# A minibinder interface on DNA-3-methyladenine glycosylase II

The surface covered by the binder was a patchwork of helices and loops, where aromatic and aliphatic side chains lay among charged ones. It belonged to bacterial DNA-3-methyladenine glycosylase II, an enzyme that removes alkylated bases from DNA.

Target sequence: MSLPISLNEERLAEAVAYLSGRDPHLAILFKKWGAPPMWPREPGFHTLVYLILEQQVSLASAKATYDRLLARVGGPLVPERFLKLHARTLKKIGFSRQKALYCRLLADSVHKGTLNLESIHAMDDEAARATLTSVKGIGPWTADVYLLMVLQRPDVWPVGDLALQKAARHVKQLRKHPSATKLEKIGEAWRPWRAVAARMLWHDYLSRAAEARNTGKRVKPKAARKSSKANRKKK

Starting binder, 85 residues: SDDDDDGDDDDAGDDTEEDRAQFNQATKEFEKIMEKNTEHDDDALGLLLQEGEKLAKKIKSPRLRRKFTNNVQWHLLMRFRGYSN

Backbone model:
């Protein structure tokens, strides 16, 4: 049984070369910032719990709740240990009632074997996404984040991601942030490496923000310009 | 000076307890900075990236410094993506 492709150092380099050859905007990004980082994360139950906690709250709040959870289980965060926590304990450490339900349903599914997280590694992107989203509390965005960032799938394309939309606007020189539909069309040219294109766009987004602070300039509309009349020629 | 102690003591692995303490301290400090800086504009992103870089320099282990930097970038992407106003 063949395994789906996931990124590694060699495949990332191959994808960057392919994308740069097909899209001059991406070639400019590679020349300016180099290859994008992998941003590795360990796959598994604990990462999915963290992603559920991050839904629609501040990252500081999610991190604080996650740290309190780790302290309460007193060891690796695995389904069996999560399931021993009472609902009132989860509430005290910062779980909303709904997130506590979602994480318990996830833990129960993994513990019983009705969700096999290991088997997801062998599924193609569509089957893996369907499997993840069958869990109440994991929507399409959370599933795509897991596939792209954690399982390092090469062709996941998360069109609803705001940072991706902002970066694509800048890189493709669009008048406004692209809709999900428009971003879907932009991404077609980047198959089968759309997740690498997303990483290149996110890398540009982060790098430009850092560069602006290092040069003492405030980041404004992407047209920020430097030299005499924005000589940074825009071709 | 050479036998069981040649001074580059990382003989069992990559990280010492001191290395892990540096990583944990930088992580805690970055969390405090994120809590105090809740704006979602590009200037806020640049500020947080800059503060993360300063904290990363306090971590001697190259492996843990890279891990810290990746964590910072991950969290900022998560904060600045998909966030519905």
């Amino acid at each position: 049984m063949s395994l789906p492709i996931s990124l590694n150092e060699e495949r990332l380099a191959e994808a960057v070369a392919y994308l740069s050859g097909r899209d001059p905007h991406l070639a400019i990004l590679f020349k300016k910032w180099g290859a994008p980082p992998m941003w590795p994360r360990e796959p598994g139950f604990h990462t999915l719990v963290y992603l559920i906690l991050e839904q629609q709250v501040s990252l500081a709040s999610a991190k604080a709740t996650y740290d309190r959870l780790l302290a309460r289980v007193g060891g690796p965060l695995v389904p069996e240990r999560f399931l021993k926590l009472h609902a009132r304990t989860l509430k005290k450490i910062g779980f909303s009632r709904q997130k506590a339900l979602y994480c318990r349903l996830l833990a129960d599914s993994v513990h019983k074997g009705t969700l096999n997280l290991e088997s997801i590694h062998a599924m193609d992107d569509e089957a893996a996404r369907a499997t993840l989203t069958s869990v109440k509390g994991i929507g399409p965005w959370t599933a795509d984040v897991y596939l792209l960032m954690v399982l390092q799938r090469p062709d996941v394309w998360p069109v609803g991601d705001l940072a991706l939309q902002k970066a694509a606007r800048h890189v493709k020189q669009l008048r406004k942030h692209p809709s999900a539909t428009k971003l879907e069309k932009i991404g077609e040219a980047w198959r089968p490496w759309r997740a690498v294109a997303a990483r290149m766009l996110w890398h540009d987004y982060l790098s430009r923000a850092a560069e602006a602070r290092n040069t003492g300039k405030r980041v404004k509309p992407k047209a920020a310009r430097k030299s005499s009349k924005a000589n940074r020629k825009k071709k | 000076s050479d036998d069981d102690d040649d001074g580059d003591d990382d003989d069992a692995g990559d990280d010492t307890e001191e290395d892990r303490a540096q990583f944990n301290q930088a992580t805690k400090e970055f969390e405090k900075i994120m809590e105090k800086n809740t704006e979602h504009d590009d200037d806020a992103l640049g500020l947080l990236l800059q503060e993360g870089e300063k904290l990363a320099k306090k971590i001697k282990s190259p492996r843990l410094r890279r891990k810290f930097t990746n964590n910072v970038q991950w969290h900022l992407l998560m904060r600045f993506r998909g966030y519905s106003n």

The structures and binding outcomes described here were all computed, and none was measured. Each variant was made from the best design so far, the incumbent, and compared with it.

## The flank around target Leu59 and Ala60

Relative to the starting design, E35A was predicted to make an equivalent binder. Glu35, on binder helix 2, had rested against target Ala60, whereas the shorter alanine found no lasting partner. Elsewhere, binder Trp74 gained contact with target Leu51, and binder Asp42 lost its salt bridge to target Lys166. The Ala60 contact appeared dispensable, and the edit was not kept.

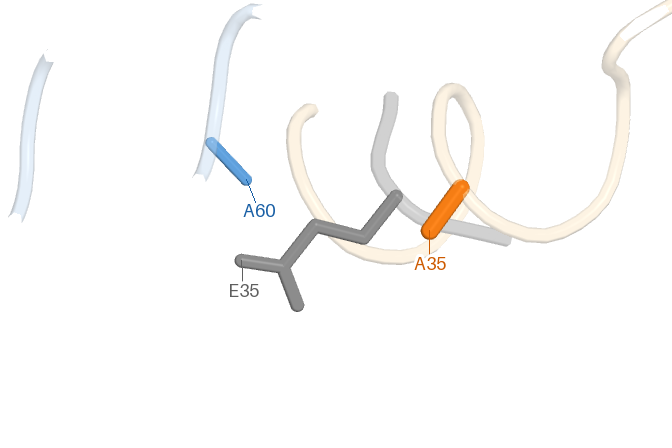
E35A beside target Ala60, with the old side chain in gray, the new one in orange and the target in blue. Each close-up shows one of several predicted models, with close polar atoms joined by dashes; the text goes by what most predictions agree on, which may be fewer bonds.

Predicted binding by the E35K/R79F/F80Y variant resembled that of the incumbent. Lys35 still met target Ala60 despite the reversed charge. On helix 4, Phe79 kept the arginine's contact with target Leu59 and added Ser58, while Tyr80 lost a backbone hydrogen bond to target Ala163 and only grazed that residue and Tyr205. The salt bridge of binder Asp42 also disappeared. Gains and losses may have cancelled, and the incumbent stayed.

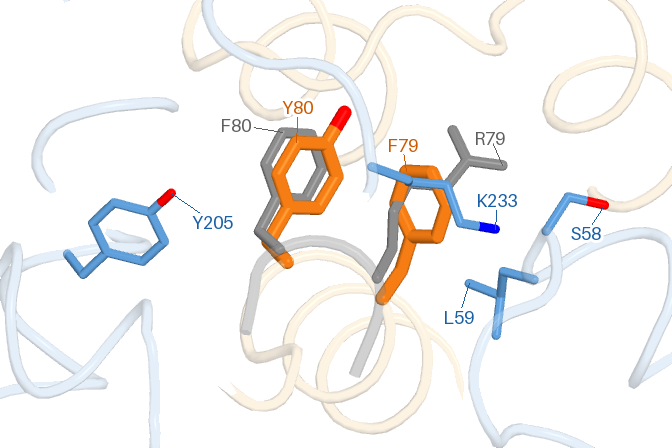
R79F and F80Y with target Ser58, Leu59 and Tyr205.

## Helix 3 and the surface around target Arg213

For D43E, the predicted outcome was essentially no change in affinity. Asp43, on helix 3, had formed a salt bridge with target Arg213, which the longer glutamate hardly contacted. Binder Gln50 gained a hydrogen bond to the same arginine, possibly compensating. The edit was not carried forward.

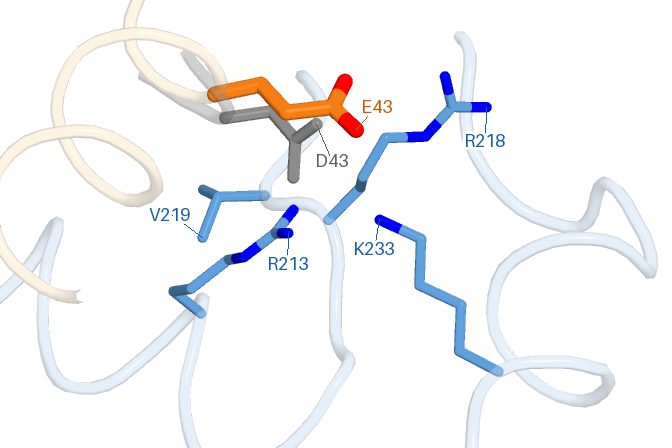
D43E with target Arg213, Arg218 and Val219.

When G46D was applied, predicted binding went down sharply. Gly46 had lain in slight contact with target Ala209, Ala210 and Arg213. Aspartate brushed target Arg213 and Arg218 without forming a salt bridge, while binder Leu45 and Leu47 lost their respective contacts with target Leu206 and Arg213. Glycine, having no side chain, probably let the two helices approach closely, and it was retained.

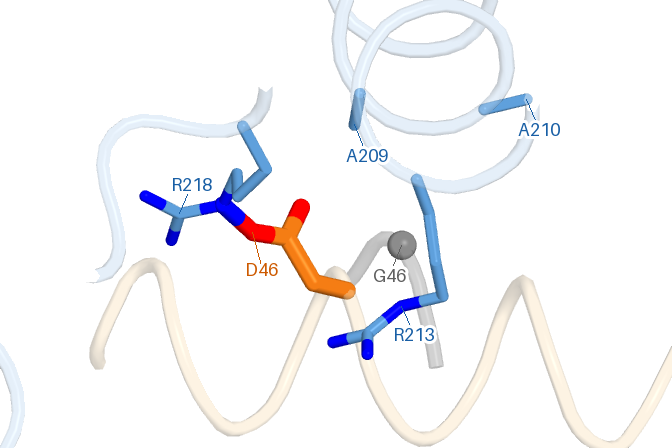
G46D with target Ala209, Ala210, Arg213 and Arg218.

Introduced further along helix 3, L49F was a neutral change for modelled binding. Phenylalanine lay against target Leu206 and Ala210 just as leucine had, and binder Gln50 gained hydrogen bonds to target Arg213 and the Ala210 backbone. The site seemed to accept a larger hydrophobic group without rewarding it, and leucine remained.

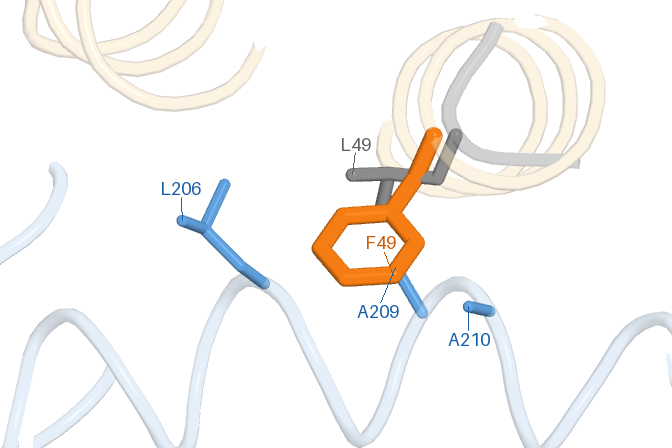
L49F with target Leu206, Ala209 and Ala210.

## Helix 4 and the aromatic surface it shares with helix 3

Compared with the incumbent, L45F/H75Y/L77M was predicted to make a far poorer binder. Leu45 of helix 3 had fitted against target Tyr205, Leu206 and Ala209. On helix 4, Leu77 had met target Trp39, Trp202 and Leu206, and His75 had skimmed target Tyr50 and Leu59. The variant could not be placed reliably on the target, so its contacts were unknown, and it was discarded. Disturbing both leucines around target Leu206 was a plausible cause, although no edit was isolated.

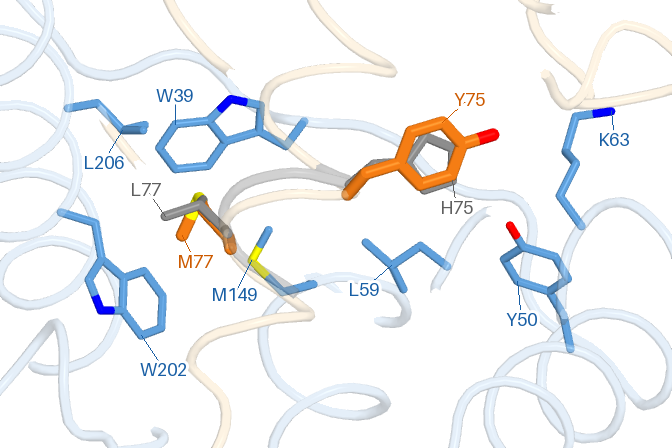
H75Y and L77M with target Trp39, Tyr50, Leu59, Trp202 and Leu206.

Computed binding by the M78I/F80M/Y83Q variant surpassed that of the incumbent. Met78 had contacted target Leu51, Glu54 and Val145; the branched isoleucine kept Glu54 and met Trp141. Met80 settled against target Tyr205, without the backbone hydrogen bond that Phe80 had made to target Ala163. In the terminal loop, Gln83 gave up the tyrosine's faint contact with target Leu162. Binder Trp74 also gained target Leu51, while binder Arg81 lost target Asp161. A better fit of aliphatic side chains against the target's rings may have helped, but the credit belonged to the set. All three edits entered the new incumbent.

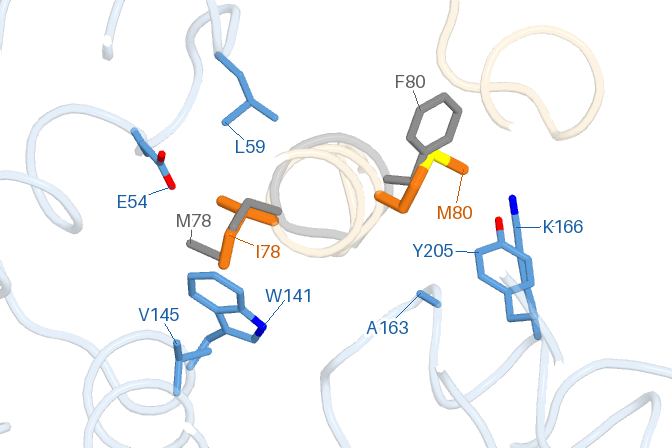
M78I and F80M with target Glu54, Trp141, Val145, Ala163 and Tyr205.

The predicted result of L76Y was a large loss of affinity. Leu76, on helix 4, had only grazed target Leu59. In a shifted pose, tyrosine engaged target Tyr205 and Leu206, and binder Leu45 lost both of these along with Ala209. The ring seemed to displace helix 3 from its site, a cost that new contact between binder Met80 and target Ala163 did not offset. The edit was dropped.

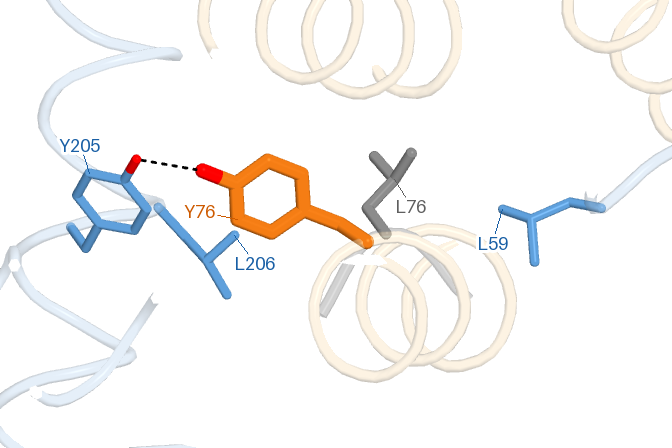
L76Y with target Leu59, Tyr205 and Leu206.

With L45F/E51W/R79Y applied, expected binding fell steeply. Phe45 kept only a trace of the leucine's contacts, at target Tyr205, and position 51 of helix 3 had no stable partner before or after. Tyr79 leaned on target Ser58 and Leu59, where arginine had scarcely reached Leu59. The binder moved, and its Arg81 lost a backbone hydrogen bond to target Leu162. L45F had now appeared in two severe losses, which cast suspicion on bulk there without proving the case. None of the edits was kept.

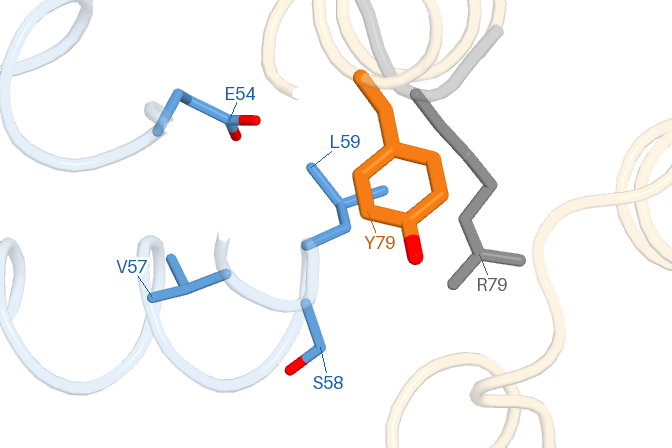
R79Y with target Glu54, Val57, Ser58 and Leu59.

Introduced alone, R79V was a setback for predicted binding. Valine met target Leu59 more fully than arginine had, but the pose changed. Binder Arg81 gained a salt bridge to target Asp161 and contact with Trp202, while again losing its backbone bond to target Leu162. That bond, or the alignment it reflected, may have mattered more than the added contacts. Arg79 stayed.

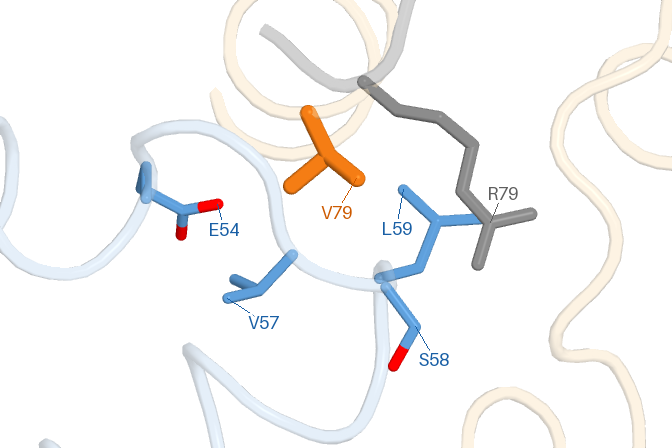
R79V with target Glu54, Val57, Ser58 and Leu59.

## The terminal loop and the edge near target Trp39

Relative to the incumbent, R81V made a poorer binder in the prediction. Arg81, in the loop just beyond helix 4, had lain against target Trp141 and bonded through its backbone to target Leu162. Valine did neither, merely brushing target Ala163 as the binder shifted. It was probably too short to reach the tryptophan, and was not adopted.

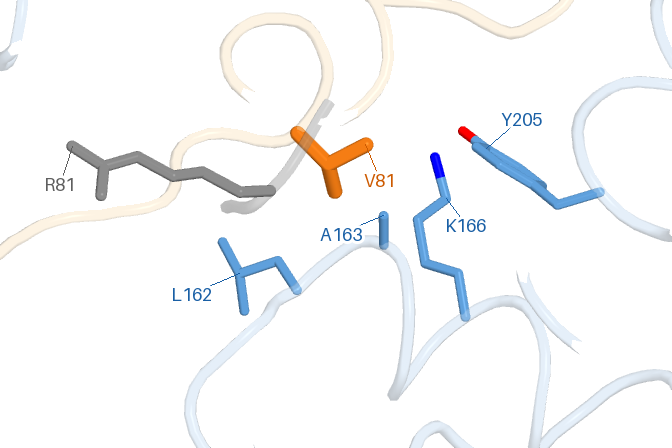
R81V, with the old binder laid onto the new pose, near target Leu162, Ala163, Lys166 and Tyr205.

Modelled binding by the R81Y variant trailed that of the incumbent. Tyrosine preserved contact with target Trp141 and added Val145, Pro158 and Asp161, while binder Met80 gained target Ala163. Nevertheless, the pose moved and the backbone bond to target Leu162 was lost. Both a small and a large replacement had broken this bond, suggesting that loop placement mattered more than side-chain coverage. Arginine was retained.

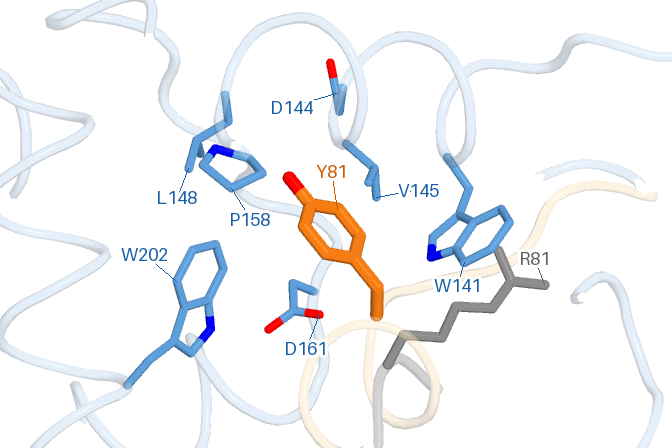
R81Y with target Trp141, Val145, Pro158 and Asp161.

For N70E, the predicted outcome was a gain of affinity. Asn70, on helix 4, had touched target Trp39; glutamate, one methylene longer, held that contact and extended to target Pro37. No salt bridge appeared at this position, so added reach along the target loop was the simplest inference, although an effect of charge could not be excluded. This variant became the incumbent.

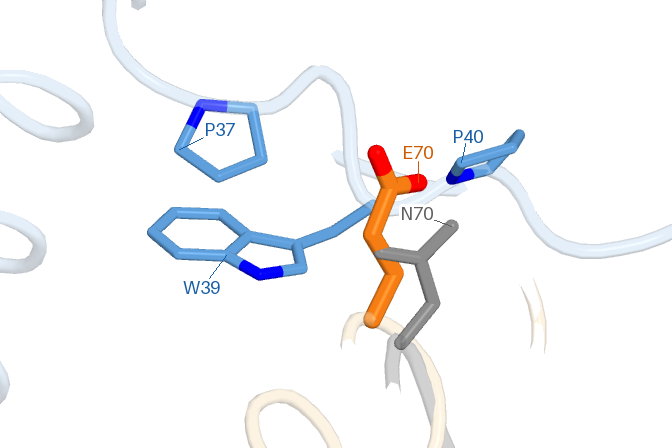
N70E with target Pro37, Trp39 and Pro40.

When D42V/S84Q/N85M was applied, computed binding dropped greatly. Asp42, on helix 3, had made a salt bridge to target Lys166 and a hydrogen bond to Tyr205; the nonpolar valine could supply neither and met target Ala209 instead. In the loop, Gln84 kept the serine's bond to the backbone of target Gly160 but exchanged Trp141 for Asp161 and Leu162. Met85 contacted target Gln56, losing the asparagine's backbone bonds to target Thr142. Binder Met80 and Arg81 also lost hydrogen bonds to the target backbone. Together these polar losses offered a likely explanation, with no single edit to blame, and the variant was rejected.

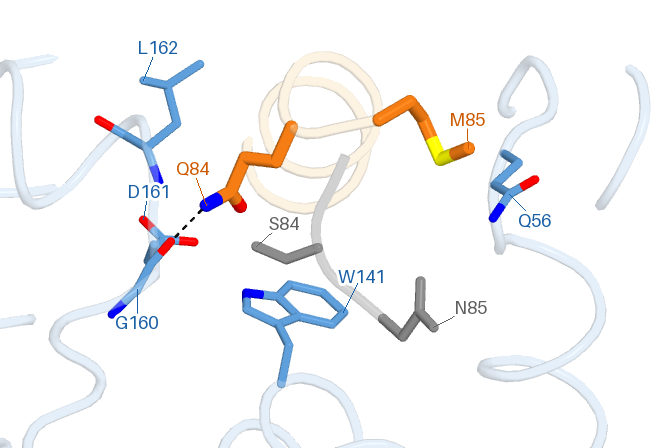
S84Q and N85M, with the old binder laid onto the new pose, near target Gln56, Trp141, Gly160, Asp161 and Leu162.

Introduced at the binder's C-terminus, N85Q was a setback for expected binding. Glutamine retained the amide group, yet lost the backbone bonds to target Thr142 and only skimmed Trp141. The hydrogen bonds from binder Met80 to target Ala163 and from binder Ser84 to target Gly160 went too. As with methionine, a longer side chain seemed to unseat the terminus. Asn85 remained.

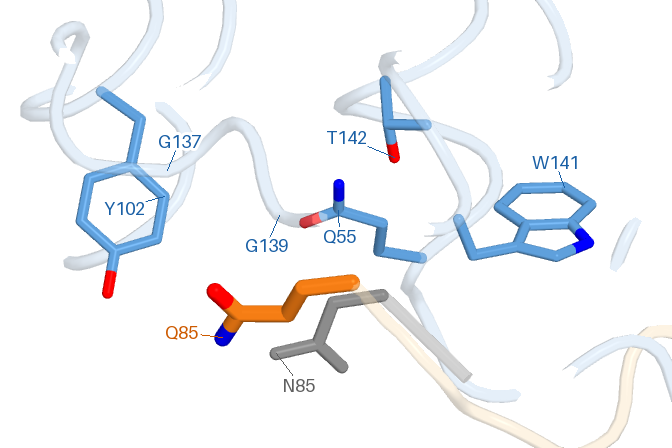
N85Q with target Gly139, Trp141 and Thr142.

## The interface as a whole

The best design carried N70E/M78I/F80M/Y83Q. It was predicted to bind far better than the starting design, with a confidently modelled interface.

Final sequence: SDDDDDGDDDDAGDDTEEDRAQFNQATKEFEKIMEKNTEHDDDALGLLLQEGEKLAKKIKSPRLRRKFTENVQWHLLIRMRGQSN

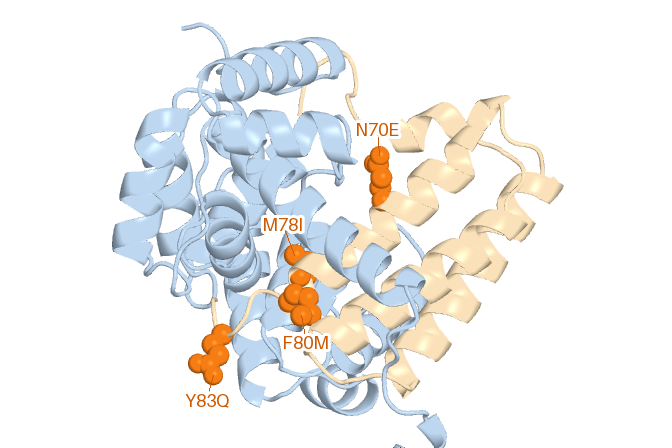
The final complex, with the target in pale blue, the binder in pale orange and side chains that differ from the start as orange spheres.

The predictions favored a hydrophobic center, with binder Leu45 and Leu77 around target Leu206, binder Trp74 against target Leu51 and Met149, and binder Ile78 and Met80, introduced together with Gln83, against target Trp141 and Tyr205. Around that center they favored glutamate at binder position 70, glycine at 46, and a terminal loop in which Arg81 and Asn85 kept their backbone hydrogen bonds. The polar contacts of binder Asp42 and Ser84 also appeared worth preserving, on less direct evidence.

Binder positions 35, 43 and 49 tolerated the edits tried. The predictions disfavored aspartate at 46, tyrosine at 76, valine at 79, longer side chains at 85 and possibly phenylalanine at 45. More broadly, they disfavored extra contacts that came at the price of a shifted pose or broken backbone hydrogen bonds.